Biochemist: What is the target, and where does the antibody sit on it?

Structural biologist: It is a BLUF domain-containing protein from Burkholderiales. The site covers a helical face, the loop that follows it and neighbouring strands. Every structure and outcome here comes from a computational model, so the effects are plausible but untested.

Biochemist: I'll number sequentially along each chain, with HC for heavy and LC for light. The target is: MDRPDLYQIFYVSRSLASPQQVQDILQHSRELNARRQVTGSLLYTGGHFAQVIEGPAATLAETMVAIAADSRHDNVRTLVKGRLAERRHGETQMAYTEAPGANELIANLIDTRRVNTKRAQRVLDLMFQP

The starting Fv is: VH: QVQLLESGAELARPGASVKLSCKASGYFSLGYWMQWVRQRPGQGLEWIGAINIGNGRTRYSQKFKGKATLTADTSSSTASMQLSSLASEDSAVYYCARIDPPHYYWGQGTSVTVSS VL: DIQMTQSPSSLSASLGGKVTITCKANQDIEEFIAWYQHKPGKGPRLLIYYAEFLASGISSRFSGSGSGRDYSFSISNLEPEDAATYYCLQFKNGRQTFGGGTKLEIK

Modelled complex:
């Protein structure tokens, strides 16, 4: 009868991280996510991050507070937030991709005055396809 | 048990500087960011800035740039705030705080009185 | 810096009633907002974070909602202990701005 509320959040940000700090973020995220039923994917372009996370709504809210406070990036912009019927990235606690070619796309998403929901969803689907 | 302990009350003359401290004890899951907030008599809360105790990185409200200087000592888990060029408008209660959802932690407040 | 406009600055309400307080940001803050209760002689108390989520140990009589630039906070079934000053706080990008506060008086 009752099903857990599964949420998805997709955000982009400008990186302030060194390459070692990116690896530290990934390791810490995987350790935390294993304990908290969070799955997702992190994309790094050298200048920007994109991340999708999936999990219980309250847990994602705690995670977003941490993301907002994290000094290893700034200009955080949430592009998709909402209920999710089933996990799309449930195979790992946090998949990781380096994609230097997406750097300008993410920079533009941060700076664009409006990004409608359909465009944001298409970007999410393209960046994090299997 | 998590606690934030602030230094004691300060009385200062205009133009002077004071240094307030805040020592953290216990475990924090969201890292080492310490927030500083003040409340002037009869006024609301004002965010001053924040410091990462682990690496010393700072963030300041635009209003308090040049007024407040945040420093940290990682080995003692202590954050400090120096307030310079004190004026009567700087008389307030100053708080350190950590927000670590679903929990929060605030110091007891440190009173600074600037008297002419 | 992001500006937060909180309304009203004060209000009075009866026991058992309901009140609603609003905050408007001058730009989209993407639900990076928290609500605090502050009583004289005590440190502020976190009630709501990320627009709608209850902090640990907080009664469900407190609720929050909103998106974009417009946010609301409500207290239902008012109790005498709810007399306090309430603040919104935006924390987008690790920088913070308090709203001006709302002083709530009971009766």
């Amino acid at each position: 009868m009752d099903r857990p509320d599964l949420y998805q959040i997709f955000y982009v940000s400008r990186s302030l991280a060194s390459p070692q700090q990116v690896q530290d973020i990934l390791q810490h995220s995987r350790e935390l996510n294993a304990r908290r039923q969070v799955t997702g994917s992190l994309l790094y372009t050298g200048g920007h991050f994109a991340q999708v996370i999936e999990g219980p709504a309250a847990t994602l809210a705690e995670t977003m507070v941490a993301i907002a406070a994290d000094s290893r990036h700034d200009n955080v912009r949430t592009l998709v937030k909402g209920r999710l019927a089933e996990r799309r990235h449930g195979e790992t606690q946090m998949a990781y991709t380096e994609a230097p070619g997406a750097n300008e796309l993410i920079a533009n998403l941060i700076d664009t005055r409006r990004v409608n929901t359909k465009r944001a969803q298409r970007v999410l689907d393209l960046m994090f396809q299997p | 048990q998590v606690q934030l302990l602030e230094s004691g009350a300060e009385l200062a003359r205009p133009g002077a500087s004071v240094k307030l401290s805040c020592k953290a004890s216990g475990y924090f899951s969201l890292g080492y960011w310490m927030q500083w907030v003040r409340q002037r008599p009869g006024q609301g809360l004002e965010w001053i800035g924040a410091i990462n105790i682990g690496n010393g990185r700072t963030r300041y409200s635009q209003k308090f740039k040049g007024k407040a200087t945040l420093t940290a000592d990682t080995s003692s888990s202590t954050a400090s705030m120096q307030l310079s060029s004190l004026a009567s408008e700087d008389s307030a209660v100053y708080y350190c705080a950590r927000i670590d959802p679903p929990h929060y932690y605030w110091g007891q407040g440190t009173s600074v009185t600037v008297s002419s | 810096d992001i500006q937060m406009t909180q309304s009203p600055s004060s209000l009075s309400a009866s026991l058992g009633g309901k009140v609603t307080i609003t905050c408007k940001a001058n730009q989209d803050i993407e639900e990076f907002i928290a609500w605090y209760q502050h009583k004289p002689g005590k440190g502020p108390r976190l009630l709501i974070y990320y627009a709608e989520f209850l902090a640990s140990g907080i009664s469900s009589r407190f609720s929050g909602s909103g998106s974009g630039r417009d946010y609301s906070f409500s207290i239902s079934n008012l109790e005498p202990e709810d007399a306090a000053t309430y603040y919104c706080l935006q924390f987008k990008n690790g920088r913070q701005t308090f709203g001006g506060g709302t002083k709530l008086e009971i009766k």

How is the interface arranged?

Structural biologist: LC F32, Y49, Y50, F53 and F91 lie against the target helix between A57 and A68, while LC E30 and E31 reach target R77, T78 and K81. The HC meets the helix and the loop around target S71. Each mutant is compared with the parent, the best design so far.

Biochemist: What happens with HC P101L and LC F91H together?

Structural biologist: The mutant is expected to be a stronger binder and becomes the parent. In CDR-H3, P101 rested on target V65, which leucine only grazes. In CDR-L3, histidine keeps the phenylalanine's contact with V65 but loses target A68. LC Y50 also gains target I9. These contacts don't readily explain the gain, and neither mutation can be credited alone.

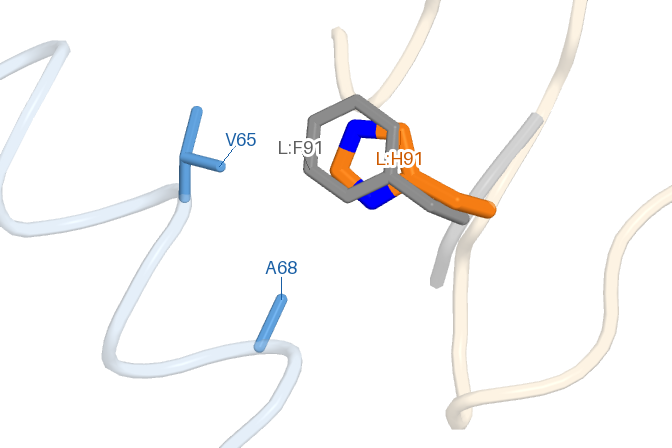
LC F91H beside target V65 and A68, with the old side chain gray, the new one orange and target residues blue. Only one of the repeated predictions is pictured each time, with dashes for its possible hydrogen bonds; the description keeps to bonds found in a majority of the models.

Biochemist: And HC L30Y, in CDR-H1?

Structural biologist: It scores about level with the parent, so leucine stays. Although L30 touches target A66 in the starting design, it has no consistent partner in this parent, and tyrosine finds none either.

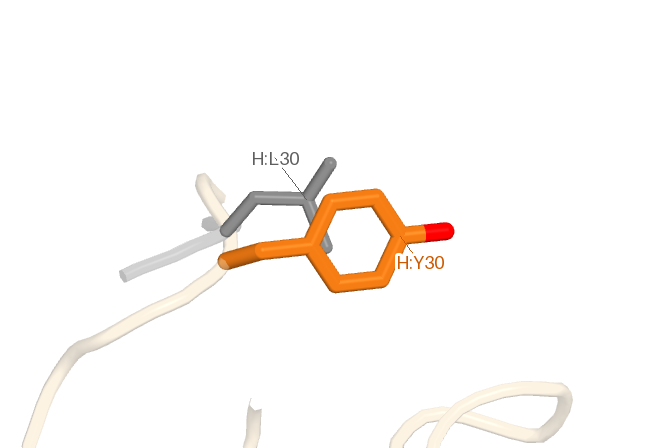
HC L30Y, with no target residue close enough to draw.

Biochemist: What about HC I99Y, in CDR-H3?

Structural biologist: It comes out ahead in the prediction and is carried forward. Isoleucine only brushed target V65, and tyrosine makes no lasting contact. Elsewhere, HC L101 settles against target E62 and V65, and HC R59 gains a hydrogen bond to the target A69 backbone. Hydrogen bonds from HC R57 to target S71 and LC E30 to target T78 are lost. The benefit may be indirect, with the ring repositioning its neighbours.

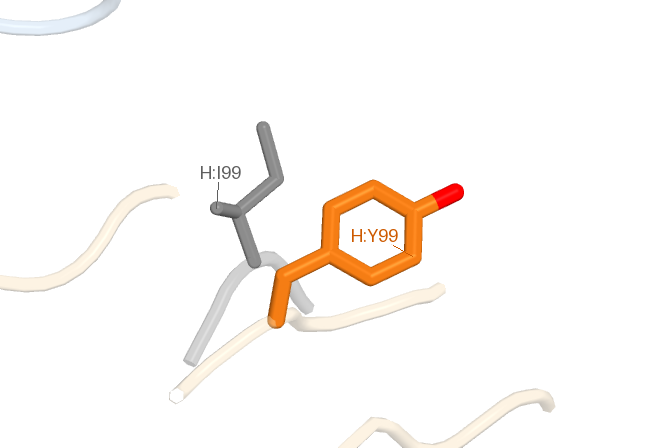
HC I99Y, with the old binder laid onto the new pose and no target residue near enough to draw.

Biochemist: How does HC R59E fare, in CDR-H2?

Structural biologist: Predicted binding is much weaker, and arginine is retained. Its hydrogen bond to the target A69 backbone disappears, and glutamate, unable to donate to a carbonyl, finds no replacement. That probably contributes. HC P102 also leaves target E62, and LC F32 and N93 lose target V76 and N75 respectively, although HC Y99 gains target V65 and LC E30 regains its bond to target T78.

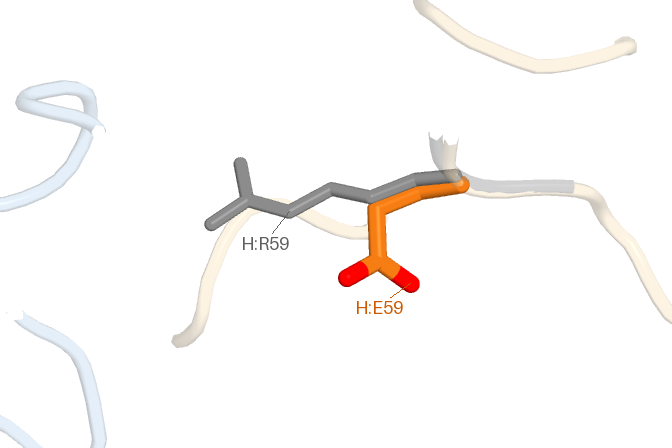
HC R59E, with the old binder placed on the new pose and no target residue within drawing range.

Biochemist: What does HC N55D with HC P102A do?

Structural biologist: The pair underperforms badly in silico and is dropped. In the parent, N55 in CDR-H2 has no stable partner, while P102 in CDR-H3 lies against target E62. The model cannot place the mutant reliably, so there are no new contacts to interpret, and this result cannot separate the two mutations.

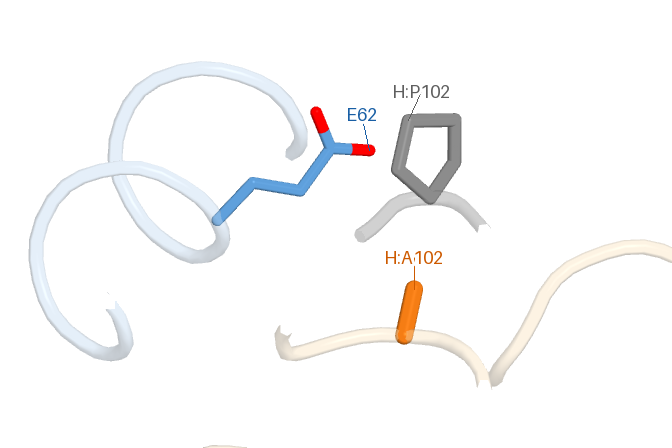
HC P102A near target E62, with the mutant laid onto the parent's pose.

Biochemist: And HC P102S?

Structural biologist: It scores far below the parent, which stands. Serine only skims target E62, where proline made good contact. Yet HC W33 and R57 pick up target S71, and LC E30 regains its bond to target T78. A polar hydroxyl may be unwelcome here, but the contacts don't account for so large a drop.

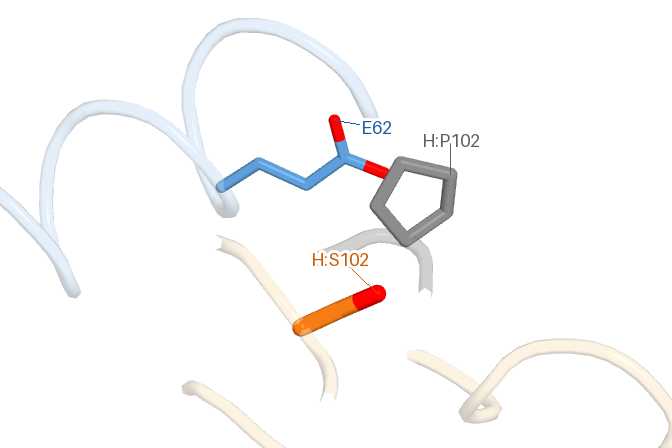
HC P102S beside target E62.

Biochemist: What is the outcome of LC F32W, in CDR-L1?

Structural biologist: It is expected to be a much weaker binder and is set aside. Phenylalanine sits against target M64, A68 and V76; tryptophan trades V76 for V65, and the pose moves. HC N52 gains target S71 and LC Y49 gains V65, but HC R59, HC P102 and LC H91 lose their partners. The larger ring seems to fit only by displacing the antibody.

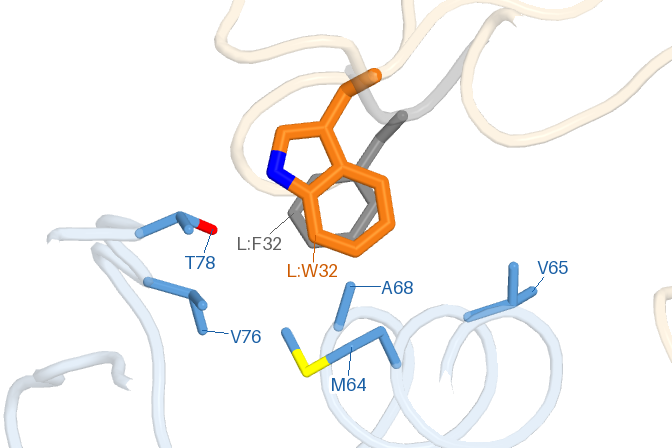
LC F32W among target M64, V65, A68, V76 and T78.

Biochemist: And LC F32I?

Structural biologist: It comes out far behind in the prediction, so phenylalanine stays. Isoleucine keeps target A68 but loses M64 and V76, while LC E30 recovers its bond to target T78. Both replacements are hydrophobic, suggesting that this patch needs phenylalanine's particular size and flat shape.

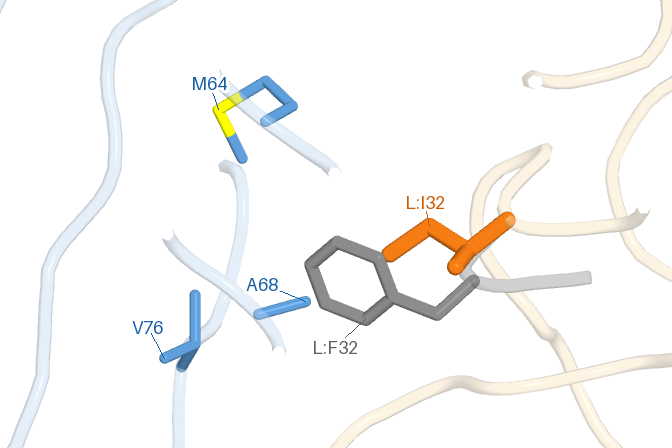
LC F32I with target M64, A68 and V76.

Biochemist: What about HC G54D, in CDR-H2?

Structural biologist: Predicted binding is essentially unchanged, and the parent is kept. Neither glycine nor aspartate engages the target consistently, so the added charge probably faces solvent.

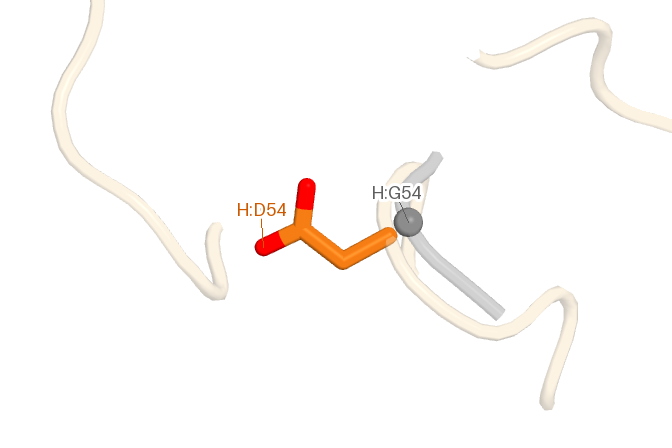
HC G54D, with no target residue near enough to show.

Biochemist: How do LC Y49K and LC Y50W do together?

Structural biologist: They score far below the parent and are discarded. Framework residue Y49 covers target A61 and E62, and Y50 in CDR-L2 covers target I9, A61 and M64. The mutant has no trustworthy pose. Lysine removes an aromatic face and tryptophan adds bulk, and either could disturb this packing.

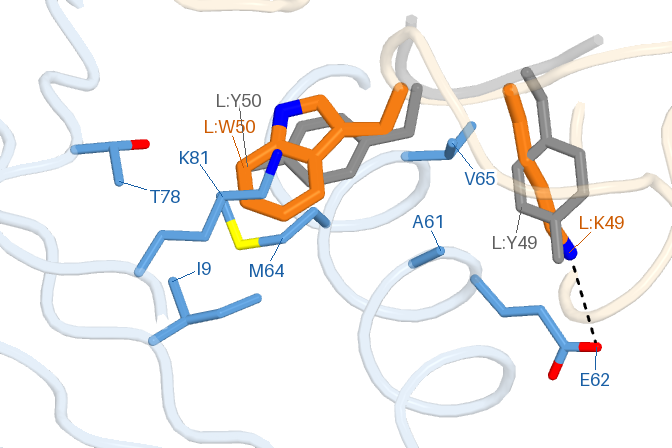
LC Y49K and Y50W with target I9, A61, E62, M64, V65, T78 and K81.

Biochemist: And LC Y50V?

Structural biologist: It underperforms by a wide margin in silico, so tyrosine remains. The model finds no dependable placement. A short, branched valine probably cannot span target I9, A61 and M64 as the ring does.

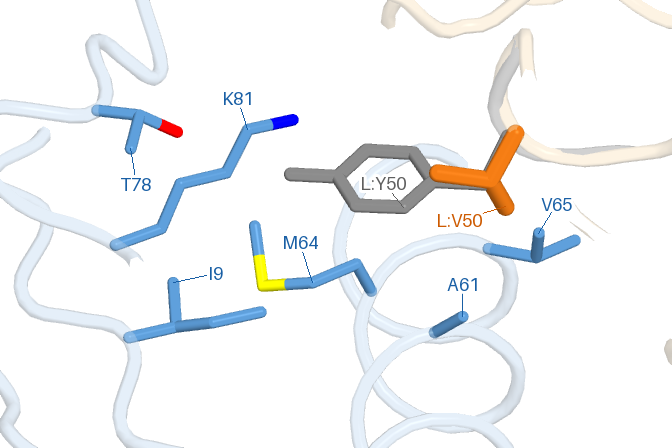
LC Y50V laid onto the parent's pose, with target I9, A61, M64, V65, T78 and K81.

Biochemist: What happens with HC R59L plus LC N93Q?

Structural biologist: Predicted binding is far weaker, and neither is kept. In the parent, both residues hydrogen-bond to target backbone, R59 at A69 and N93, from CDR-L3, at N75. The mutant's pose is uncertain. Leucine's side chain cannot make such a bond and glutamine may overreach, but their shares of the loss are unknown.

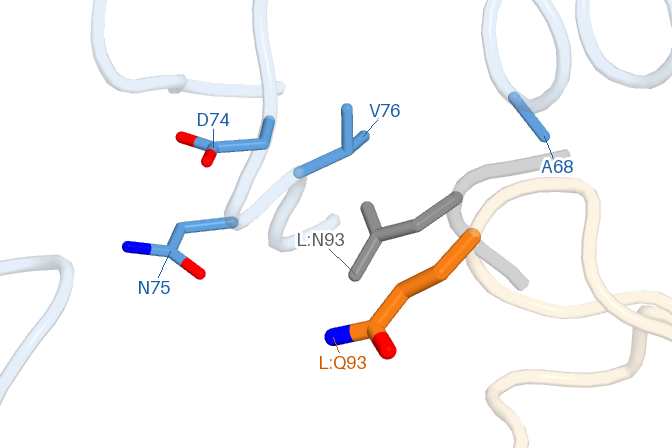
LC N93Q near target A68, D74, N75 and V76.

Biochemist: How about LC Y50M?

Structural biologist: It comes out well behind in the prediction and is not adopted. Again, no reliable pose emerges. Methionine is hydrophobic and longer than valine, but it may lack the broad, rigid face that tyrosine presents to target I9, A61 and M64.

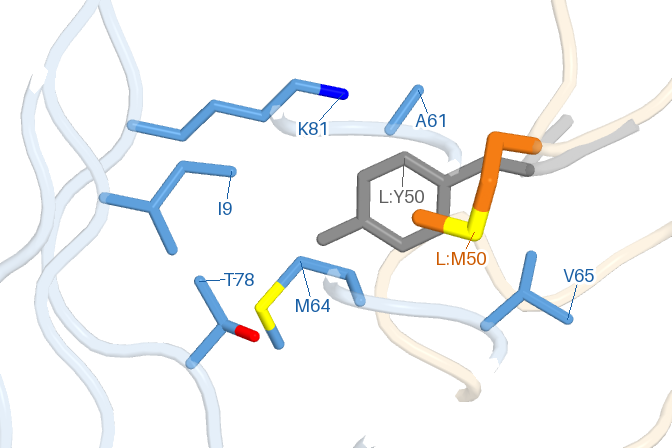
LC Y50M with target I9, A61, M64, V65, T78 and K81.

Biochemist: What does HC P102A do alone?

Structural biologist: It outperforms the parent in silico and replaces it. Alanine gives up proline's contact with target E62. Meanwhile HC W33 meets target S71, HC N55 hydrogen-bonds to it, and LC E30 bonds to target T78 again, though LC F32 loses target V76 and LC G94 loses its backbone bond to target A68.

The E62 contact thus looks dispensable. Given the serine result, a small nonpolar residue may be what suits this position. The earlier double mutant's loss now points to HC N55D, at least alongside alanine.

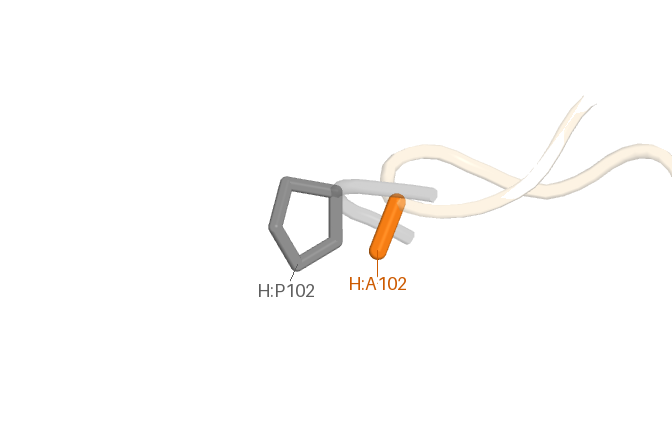
HC P102A, with the old binder laid onto the new pose and no target residue close enough to draw.

Biochemist: And LC Y50D?

Structural biologist: It is expected to be a far weaker binder, so the parent stands. Tyrosine here contacts target I9, A61, M64 and K81, whereas the mutant cannot be positioned with confidence. Despite the nearby lysine, a short, charged aspartate is probably a poor cover for this largely nonpolar patch.

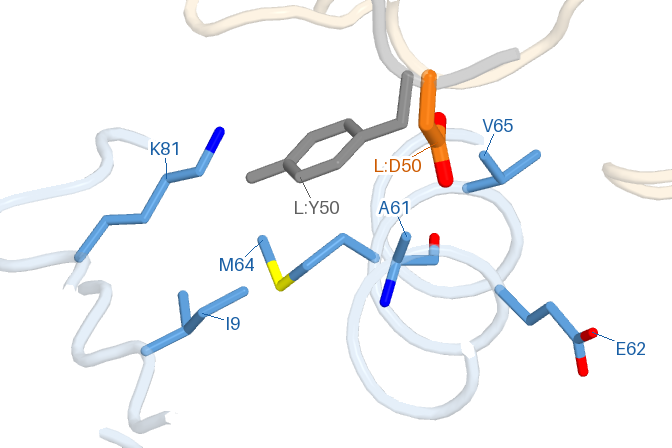
LC Y50D placed on the parent's pose, with target I9, A61, E62, M64, V65 and K81.

Biochemist: Which design is best overall?

Structural biologist: The one carrying HC I99Y, P101L and P102A with LC F91H. It scores far above the start, and its interface is modelled with confidence.

Its sequence is: VH: QVQLLESGAELARPGASVKLSCKASGYFSLGYWMQWVRQRPGQGLEWIGAINIGNGRTRYSQKFKGKATLTADTSSSTASMQLSSLASEDSAVYYCARYDLAHYYWGQGTSVTVSS VL: DIQMTQSPSSLSASLGGKVTITCKANQDIEEFIAWYQHKPGKGPRLLIYYAEFLASGISSRFSGSGSGRDYSFSISNLEPEDAATYYCLQHKNGRQTFGGGTKLEIK

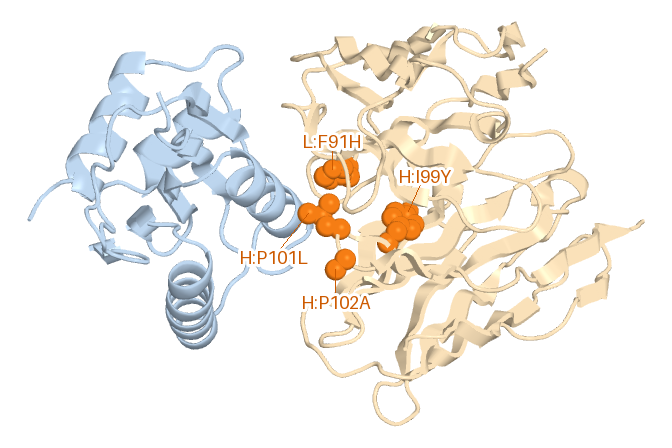
The final complex, with the target pale blue, the binder pale orange and side chains that differ from the start as orange spheres.

Biochemist: So what does this target want from a binder?

Structural biologist: The predictions favor aromatic cover for its helix: tyrosine at LC 50 over target I9, A61, M64 and K81, and phenylalanine at LC 32 over target M64 and A68. LC Y49 and F53 extend that cover, though neither is varied alone.

In CDR-H3, they favor tyrosine at HC 99 and alanine at HC 102, both apparently acting indirectly. HC L101 and LC H91, favored as a pair, meet target V65.

Polar contacts line the edges. HC R59 and W33 bond to the target A69 backbone, HC N55 to target S71, LC N93 to the target V76 backbone and LC E30 to target T78, while LC E31 forms a salt bridge with target K81. Of these, only HC R59 is varied alone.

The predictions argue against valine, methionine or aspartate at LC 50, tryptophan or isoleucine at LC 32, serine at HC 102, glutamate at HC 59 and probably aspartate at HC 55.